# Side-chain substitutions in a minibinder against a DUF86 domain-containing protein

A tyrosine, able to offer both an aromatic face and hydrogen bonds, marked the helical site studied on the target, a DUF86 domain-containing protein. Around it lay phenylalanines, aliphatic side chains and charged residues, most of them basic.

Target sequence: MKRTHEDYLNDIVEAITLIEEFTEGMSFEEFRLDKKTQFAVIRALEVIGEASKAIPPEFKELHPEVPWREMARMRDKLIHAYFGVDLRVVWRTIKEDIPRLREIFKGLL

Starting minibinder, 91 residues: SVMEKWDEILERLDKLQEKGKEFYEKLEKREDDDEVDKLREKFHDFIVKQMDIQIAAYDAKDKGNEDEADVEAEKKALEEQEKVLEELKKQ

This is the structural model for those sequences.
């Protein structure tokens, strides 16, 4: 299926929403013991990274308030989180970066 | 039972994850070039598809999914990823 930049933006917003829904009311200790939620969050972070890489450069130039580079690097967290190496980094992304992205994309859309 | 088959899928996924970790550690010792970059992309896809199976299996256990077609579909997907990793190791 051919995809447009609007499709990738919608993927990003949906992934942000899912991450917040999956982890709502959850502590780090609960997250650390919940393999399903860990995999779901990491998968959603991968979606954010892949979709942000697919956004055309000219669109990114129009929206310098968006941390496109940091979003693309969310894909890289997949391998470390998959092997269970650095769940604290994943958790910090959930609690600090994801709410910031939510507010940015809320103003953008 | 179907629940036992979901457990078997999760056990096989754990073993596949360990094999994947061993492959990744060897891949990261190689000097970067176009071939290694292509292998990294294929390994990324392998991880994504394996994670989708893990999510489906954990969700099925949570919900008590006893649908034989669902467990067989995920078992086939798992077998495909086992083959994918063996092919990656040859490169």
């Amino acid at each position: 299926m051919k995809r447009t930049h609007e499709d990738y933006l919608n993927d990003i917003v949906e992934a942000i929403t899912l991450i917040e829904e999956f982890t709502e009311g959850m502590s780090f200790e609960e997250f650390r013991l919940d393999k399903k939620t860990q995999f779901a969050v990491i998968r959603a972070l991968e979606v954010i990274g892949e979709a942000s890489k697919a956004i055309p450069p000219e669109f990114k130039e129009l929206h310098p308030e968006v941390p496109w580079r940091e979003m693309a690097r969310m894909r890289d967290k997949l391998i470390h989180a998959y092997f269970g190496v650095d769940l604290r980094v994943v958790w910090r992304t959930i609690k600090e970066d994801i709410p910031r992205l939510r507010e940015i994309f809320k103003g953008l859309l | 039972s179907v629940m036992e088959k979901w457990d078997e899928i999760l056990e096989r996924l754990d073993k596949l994850q360990e094999k994947g970790k061993e492959f990744y550690e060897k891949l990261e010792k190689r000097e970067d070039d176009d071939e290694v970059d292509k292998l990294r992309e294929k390994f990324h896809d392998f991880i994504v598809k394996q994670m989708d199976i893990q999510i489906a299996a954990y969700d099925a256990k949570d919900k008590g999914n006893e649908d034989e077609a669902d467990v067989e579909a995920e078992k086939k997907a798992l077998e495909e990823q086992e083959k994918v990793l063996e092919e990656l190791k040859k490169q």

All structures, and every gain, loss or retention of binding, were computed rather than measured. Each substitution was made in the working design, the best binder up to that point, and compared with it.

Trial 1. Asp59Thr replaced an aspartate in binder helix 2 that lay against target Lys36 and formed a salt bridge with it. Its predicted effect was essentially to leave binding as it was, and it was not kept. The threonine only grazed Lys36, suggesting that this salt bridge was dispensable in the starting design.

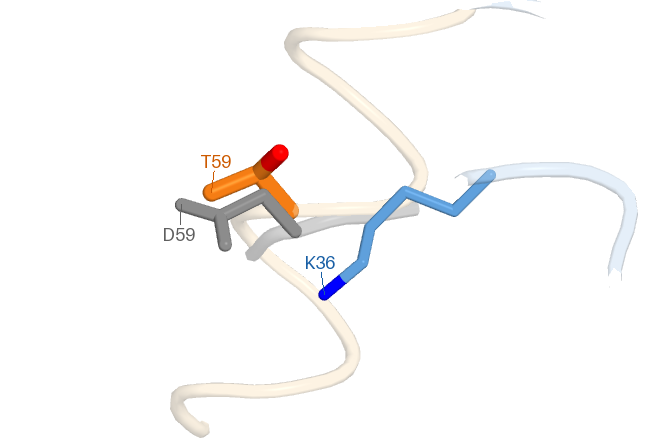
Asp59Thr beside target Lys36, with the old side chain in gray, the new one in orange and the target in blue. Only one of the repeated predictions is pictured each time, with dashes for its possible hydrogen bonds; the text follows the consensus of the predictions, so the two can differ.

Trial 2. Ala69Glu altered a helix 3 position with no stable target contact. It made predicted binding no different to speak of, and alanine stayed. The glutamate did not engage the target either, which probably explained the indifference to its charge.

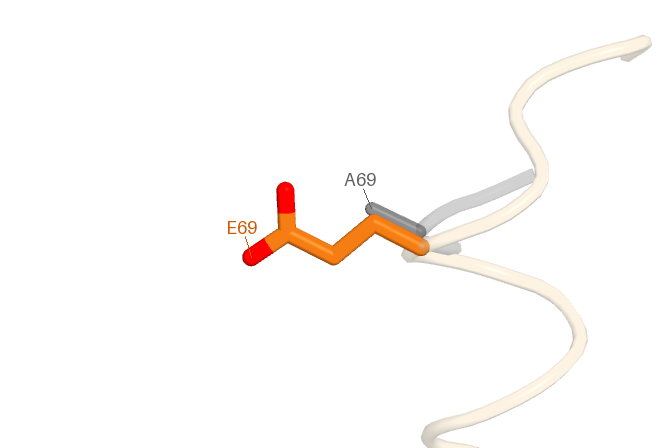
Ala69Glu, with no target residue near enough to be drawn.

Trial 3. Asp59His put an imidazole ring in place of the carboxylate paired with target Lys36. When the binder carried it, computed affinity fell, and it was discarded. The histidine held no lasting contact with the target. Because threonine had given up the same salt bridge without penalty, that loss alone did not explain the decline.

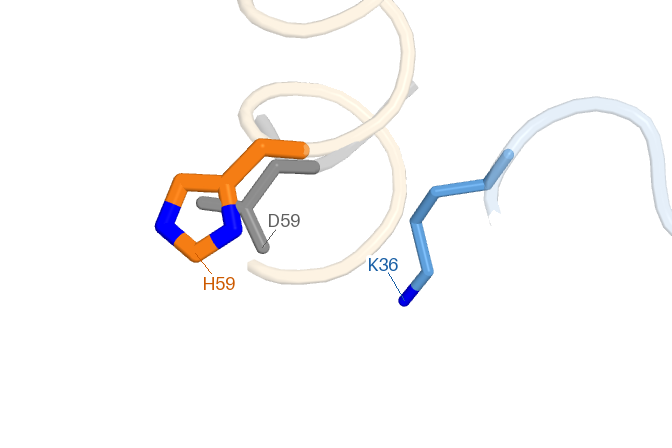
Asp59His with target Lys36.

Trial 4. Asp62Glu lengthened the binder's other salt-bridge partner for target Lys36. With this substitution, the modelled association seemed to hold, and the working design kept aspartate. Glutamate formed the same bridge, presumably because the flexible lysine could accommodate an acid one methylene longer.

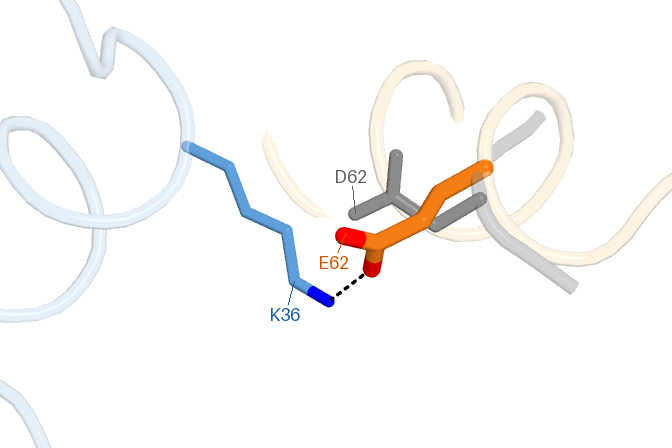
Asp62Glu with target Lys36.

Trial 5. Ile55Pro replaced a helix 2 residue that rested on target Phe39 and Arg43. Once it was made, the predicted interaction was undermined, so isoleucine remained. Proline touched only Phe39. Binder Val48 also parted from Arg43, and binder His44 lost its hydrogen bond to target Glu46, although new contacts formed with target Tyr82 and Phe83. Proline lacks the amide hydrogen used in helical hydrogen bonding and may have distorted the main binding helix.

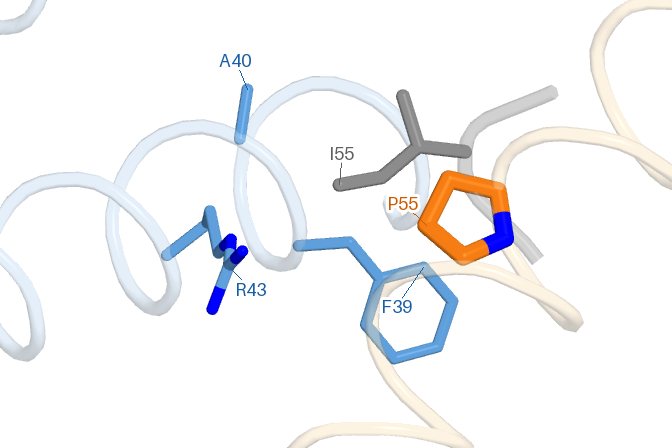
Ile55Pro with target Phe39, Ala40 and Arg43.

Trial 6. His44Lys exchanged a histidine that hydrogen-bonded to target Glu46 and Arg75 and sat against both, as well as Leu78. Its net effect was to reduce predicted binding, and it was set aside. The lysine instead paired with target Asp76 and touched Ile79, while binder Ile47 left target Leu78. A compact ring that can both donate and accept hydrogen bonds probably suited the opposite charges of Glu46 and Arg75 better than a long cation did.

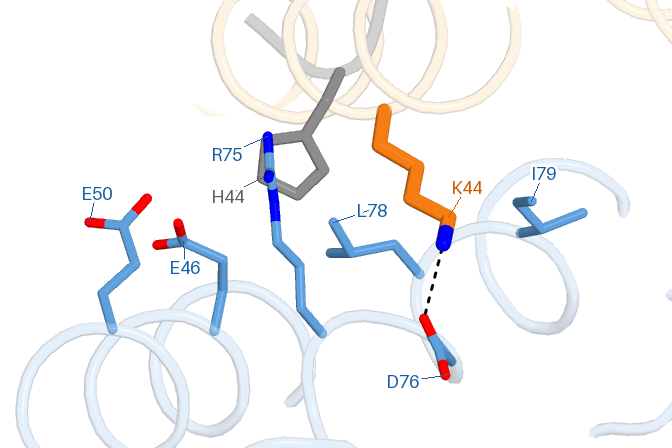
His44Lys with target Glu46, Glu50, Arg75, Asp76, Leu78 and Ile79.

Trial 7. Met51Leu changed a helix 2 residue nestled among target Phe39, Ile42, Leu78 and Tyr82. It made predicted binding stronger and entered the working design. Leucine traded Leu78 for target Arg43 and kept the other three neighbors. Binder Tyr24 gained a hydrogen bond to target His80, and binder Gln54 took over from Gln50 in bonding to target Tyr82. The branched, less flexible leucine may have fitted this hydrophobic patch at a lower entropic cost.

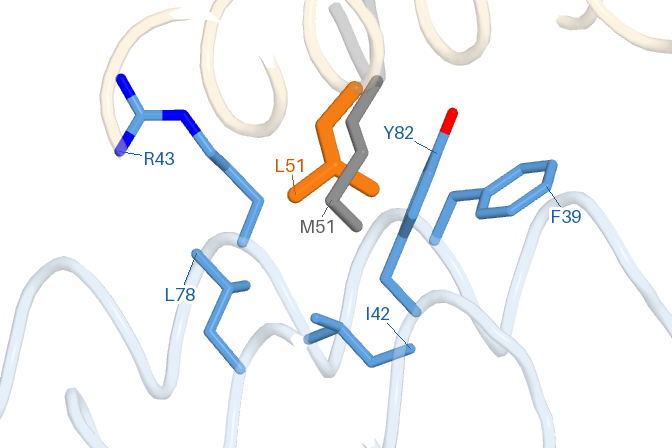
Met51Leu among target Phe39, Ile42, Arg43, Leu78 and Tyr82.

Trial 8. Val2Thr introduced a hydroxyl at the start of helix 1, where valine had no persistent target contact. In the binder carrying it, computed affinity rose, and the substitution was carried forward. Threonine likewise stayed off the target, so the contacts offered no explanation.

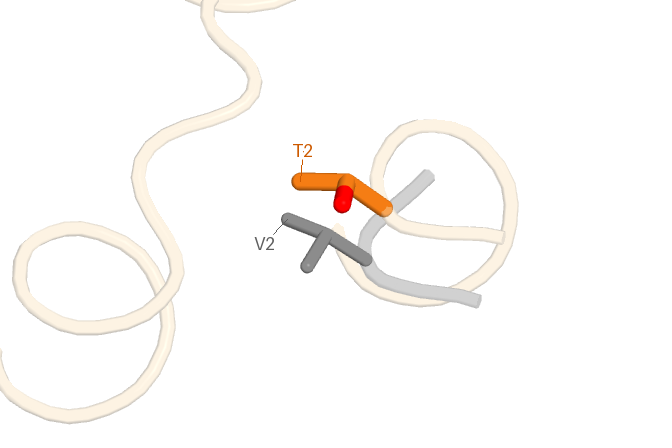
Val2Thr, with no target residue within drawing distance.

Trial 9. Ile47Val removed one carbon from a helix 2 side chain then touching target Leu78, Tyr82 and Phe83. With it, the modelled association seemed to deteriorate sharply, and isoleucine was retained. Valine reached only Tyr82, suggesting that the full length of isoleucine was needed to span this nonpolar surface.

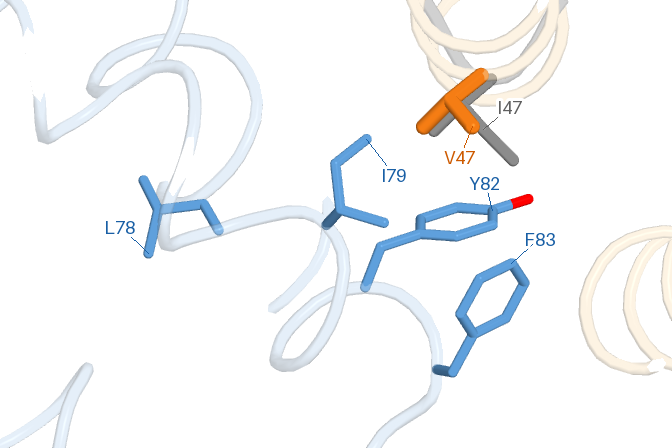
Ile47Val with target Leu78, Ile79, Tyr82 and Phe83.

Trial 10. Asp59Thr was repeated in the Val2Thr/Met51Leu background, where the aspartate only brushed target Lys36. Once it was introduced, the computed interaction was weakened, and aspartate stayed. Threonine's contact with Lys36 was equally marginal, but binder Tyr24 lost its bond to target His80 and binder Ile47 lost target Phe83. The cost may therefore have been indirect and dependent on the surrounding sequence.

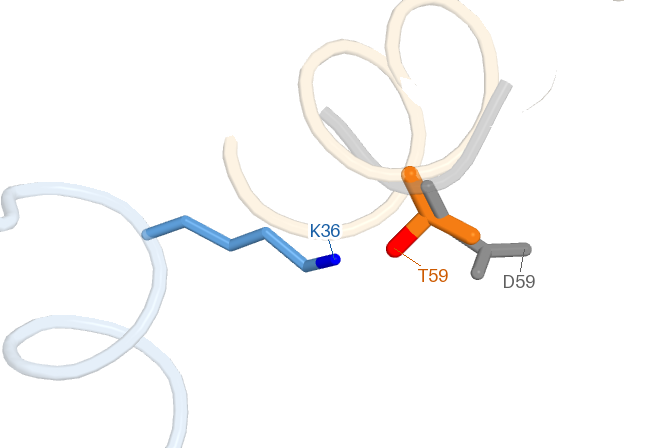
Asp59Thr next to target Lys36.

Trial 11. Leu51Tyr placed an aromatic ring where leucine then met target Phe39, Arg43 and Tyr82. What it did was lower predicted binding, and it was dropped. The tyrosine contacted target Phe39, Ile42 and Leu78, while binder Gln17 and Phe43 both came away from target Phe83. The ring was probably too bulky to fit without shifting the neighboring interface.

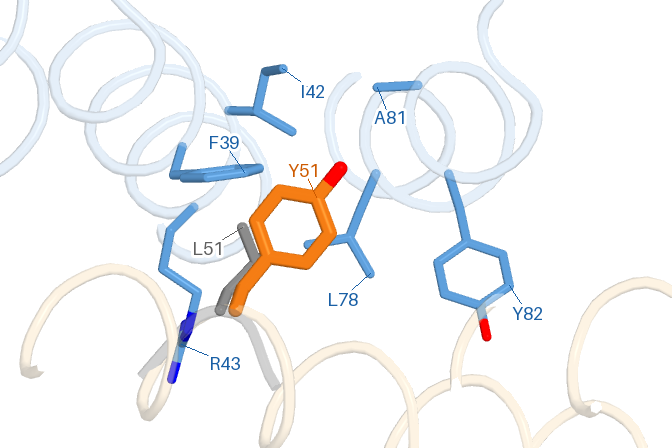
Leu51Tyr with target Phe39, Ile42, Arg43, Leu78, Ala81 and Tyr82.

Trial 12. Gln54Asn shortened a helix 2 amide that touched target Phe39 and Tyr82 and hydrogen-bonded to the latter. The substitution made modelled binding stronger and was adopted. Asparagine kept only Phe39. Elsewhere in the binder, Asp14 gained a salt bridge to target Lys35, Ile47 moved from target Phe83 to Ile79, Leu51 moved from target Tyr82 to Leu78, and Tyr24 lost its bond to target His80. The smaller residue may have let the helices settle more favorably, outweighing the lost hydrogen bonds.

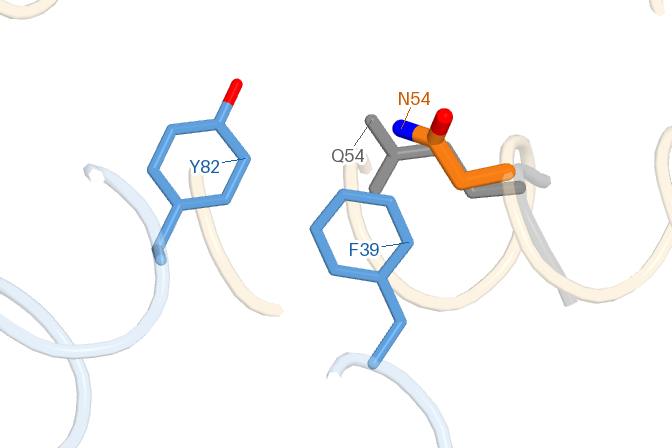
Gln54Asn with target Phe39 and Tyr82.

Trial 13. Tyr58Gln removed a helix 2 ring that lay across target Lys35, Lys36 and Phe39. When the binder carried it, predicted affinity fell steeply, and tyrosine was kept. Glutamine reached only Lys36, and binder Ile55 lost target Ala40. The broad ring had probably covered the phenylalanine and the hydrocarbon stems of the lysines in a way a narrow polar side chain could not.

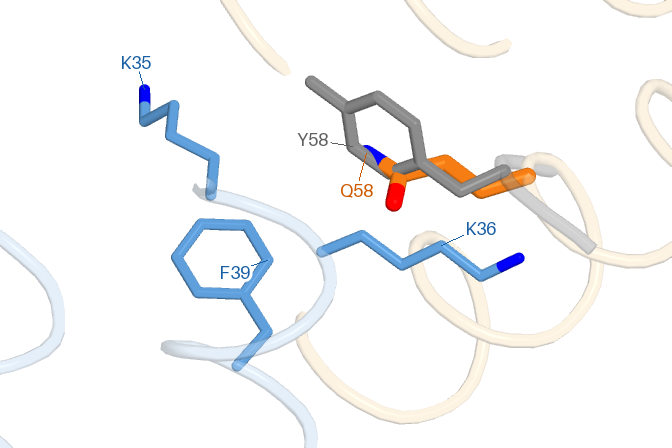
Tyr58Gln with target Lys35, Lys36 and Phe39.

Trial 14. Gln17Tyr enlarged a helix 1 residue that touched target Tyr82 and Phe83 and hydrogen-bonded to the Tyr82 backbone. With it, the computed association appeared to hold, leaving the working design unchanged. Tyrosine preserved those contacts, reached target Phe39, and added hydrogen bonds to target Lys35 and the Phe83 backbone. Binder Asp14 lost its salt bridge to Lys35, which may have offset these gains.

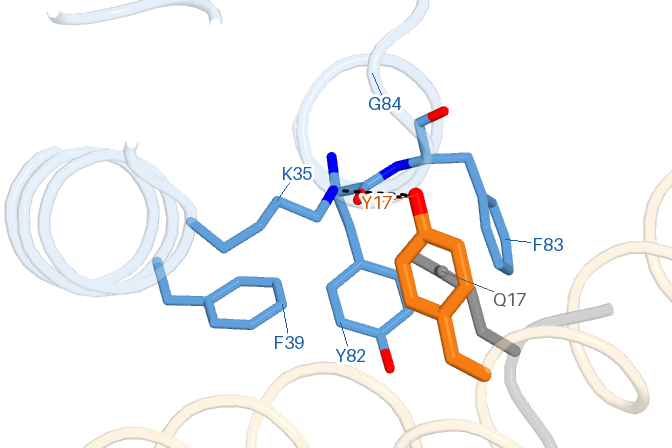
Gln17Tyr with target Lys35, Phe39, Tyr82, Phe83 and Gly84.

Trial 15. Leu51Gly deleted the side chain then surrounded by target Phe39, Ile42, Arg43 and Leu78. Once it was made, the predicted interaction was severely undermined, and leucine remained. Glycine scarcely reached Phe39, and binder Asp14, Gln17 and His44 each lost a contact. The substitution probably left a cavity in the interface, and glycine's flexibility may also have loosened helix 2.

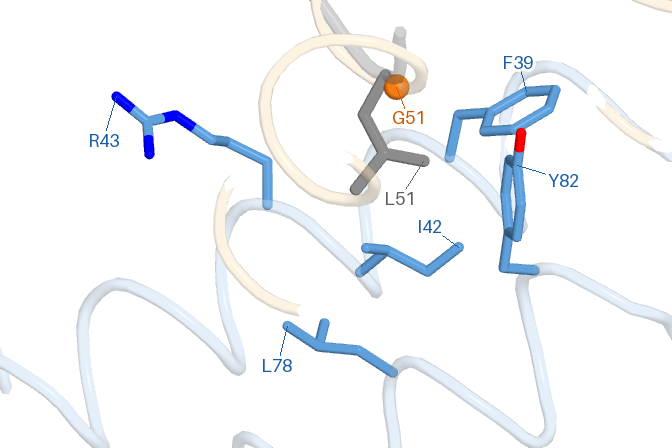
Leu51Gly with target Phe39, Ile42, Arg43, Leu78 and Tyr82.

Trial 16. Ile47Ala trimmed to a methyl group the residue then lying on target Leu78, Ile79 and Tyr82. Its effect was to reduce computed binding, and it was not retained. Alanine lost all three partners and touched target Phe83 instead, again suggesting a need for nonpolar bulk. The contacts did not explain why the penalty was milder than with valine, which was tested in an earlier background.

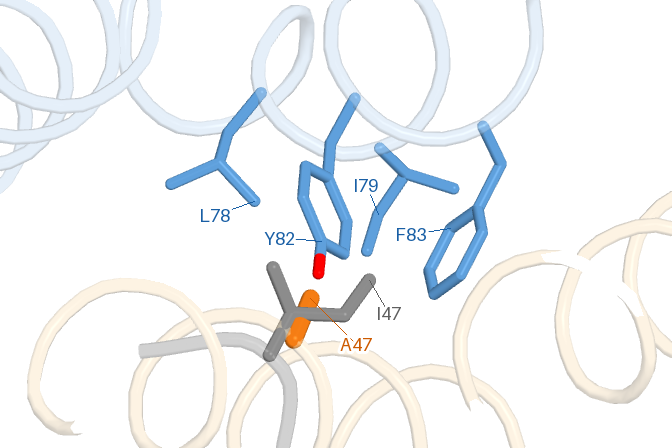
Ile47Ala with target Leu78, Ile79, Tyr82 and Phe83.

Trial 17. Gln17Asn shortened the amide that bonded to the backbone of target Tyr82 and leaned on Tyr82 and Phe83. It made predicted binding weaker, so glutamine stayed. Asparagine still touched and hydrogen-bonded to Tyr82 but lost the backbone bond and Phe83, and the bridge from binder Asp14 to target Lys35 disappeared. Since tyrosine had been tolerated, reach seemed to matter more than the amide itself.

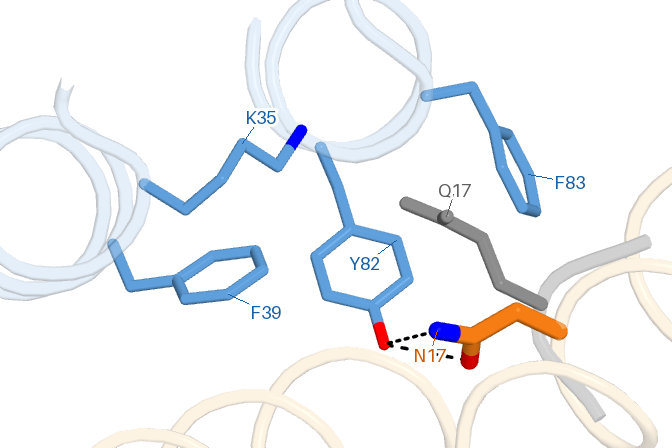
Gln17Asn with target Lys35, Phe39, Tyr82 and Phe83.

Trial 18. Tyr24His put a smaller ring at a helix 1 position resting against target Ile79 and Phe83. In the binder carrying it, modelled affinity held steady, and tyrosine was left in place. Histidine kept both contacts, suggesting that either flat ring could cover this surface.

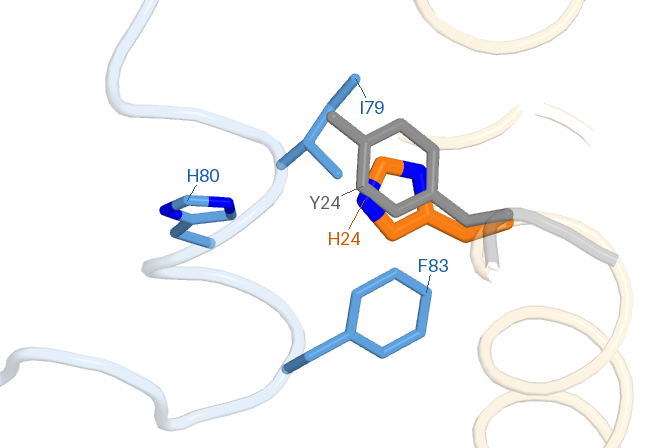
Tyr24His with target Ile79, His80 and Phe83.

Trial 19. Glu41Lys reversed the charge of a helix 2 residue salt-bridged to target Arg75. With it, the predicted association seemed to hold, and the working design kept glutamate. Lysine made no consistent target contact. The bridge probably contributed little, as is common for ion pairs exposed to water.

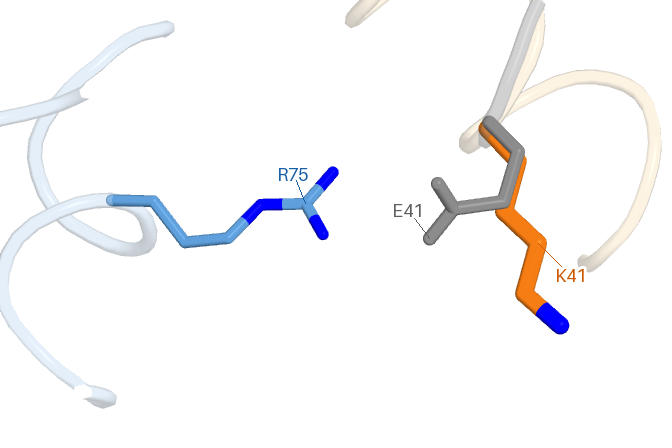
Glu41Lys with target Arg75.

The best design overall was Val2Thr/Met51Leu/Gln54Asn. Its predicted binding was far better than that of the starting design, and its interface was modelled with confidence.

Final sequence: STMEKWDEILERLDKLQEKGKEFYEKLEKREDDDEVDKLREKFHDFIVKQLDINIAAYDAKDKGNEDEADVEAEKKALEEQEKVLEELKKQ

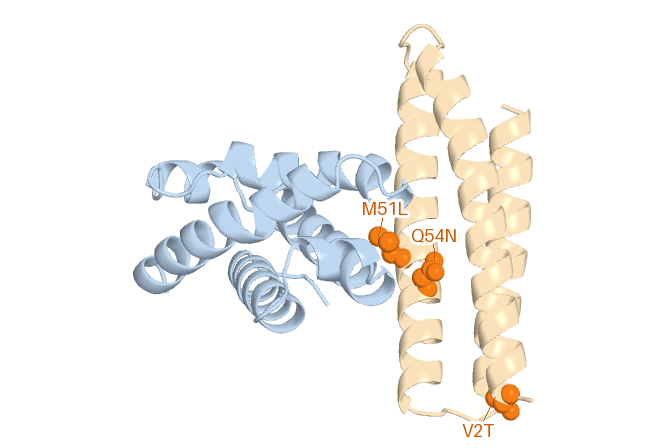
The final complex, with the target in pale blue, the binder in pale orange and the side chains of Val2Thr/Met51Leu/Gln54Asn as orange spheres.

The predictions favored a binder whose second helix covered the target's hydrophobic surface around Phe39, Leu78 and Tyr82 with side chains of closely matched size. On the binder, this meant isoleucine at 47, leucine at 51 and a broad aromatic ring at 58, supported by Ile55 and a short amide at 54. Histidine was preferred to lysine at 44, facing target Glu46 and Arg75. In helix 1, the predictions favored a residue at 17 long enough to reach target Phe83 and the Tyr82 backbone, accepted tyrosine or histidine at 24, and preferred threonine at 2 for no evident reason.

Binder acids at 14, 41, 52, 59 and 62 complemented the target's basic residues, although the one at 41 was dispensable and the value of aspartate at 59 depended on the replacement and background. The largest predicted losses came from valine at 47, glycine at 51 and glutamine at 58, making lost nonpolar packing the chief thing to avoid. The predictions also disfavored an oversized ring at 51 and a proline at 55, within the binding helix.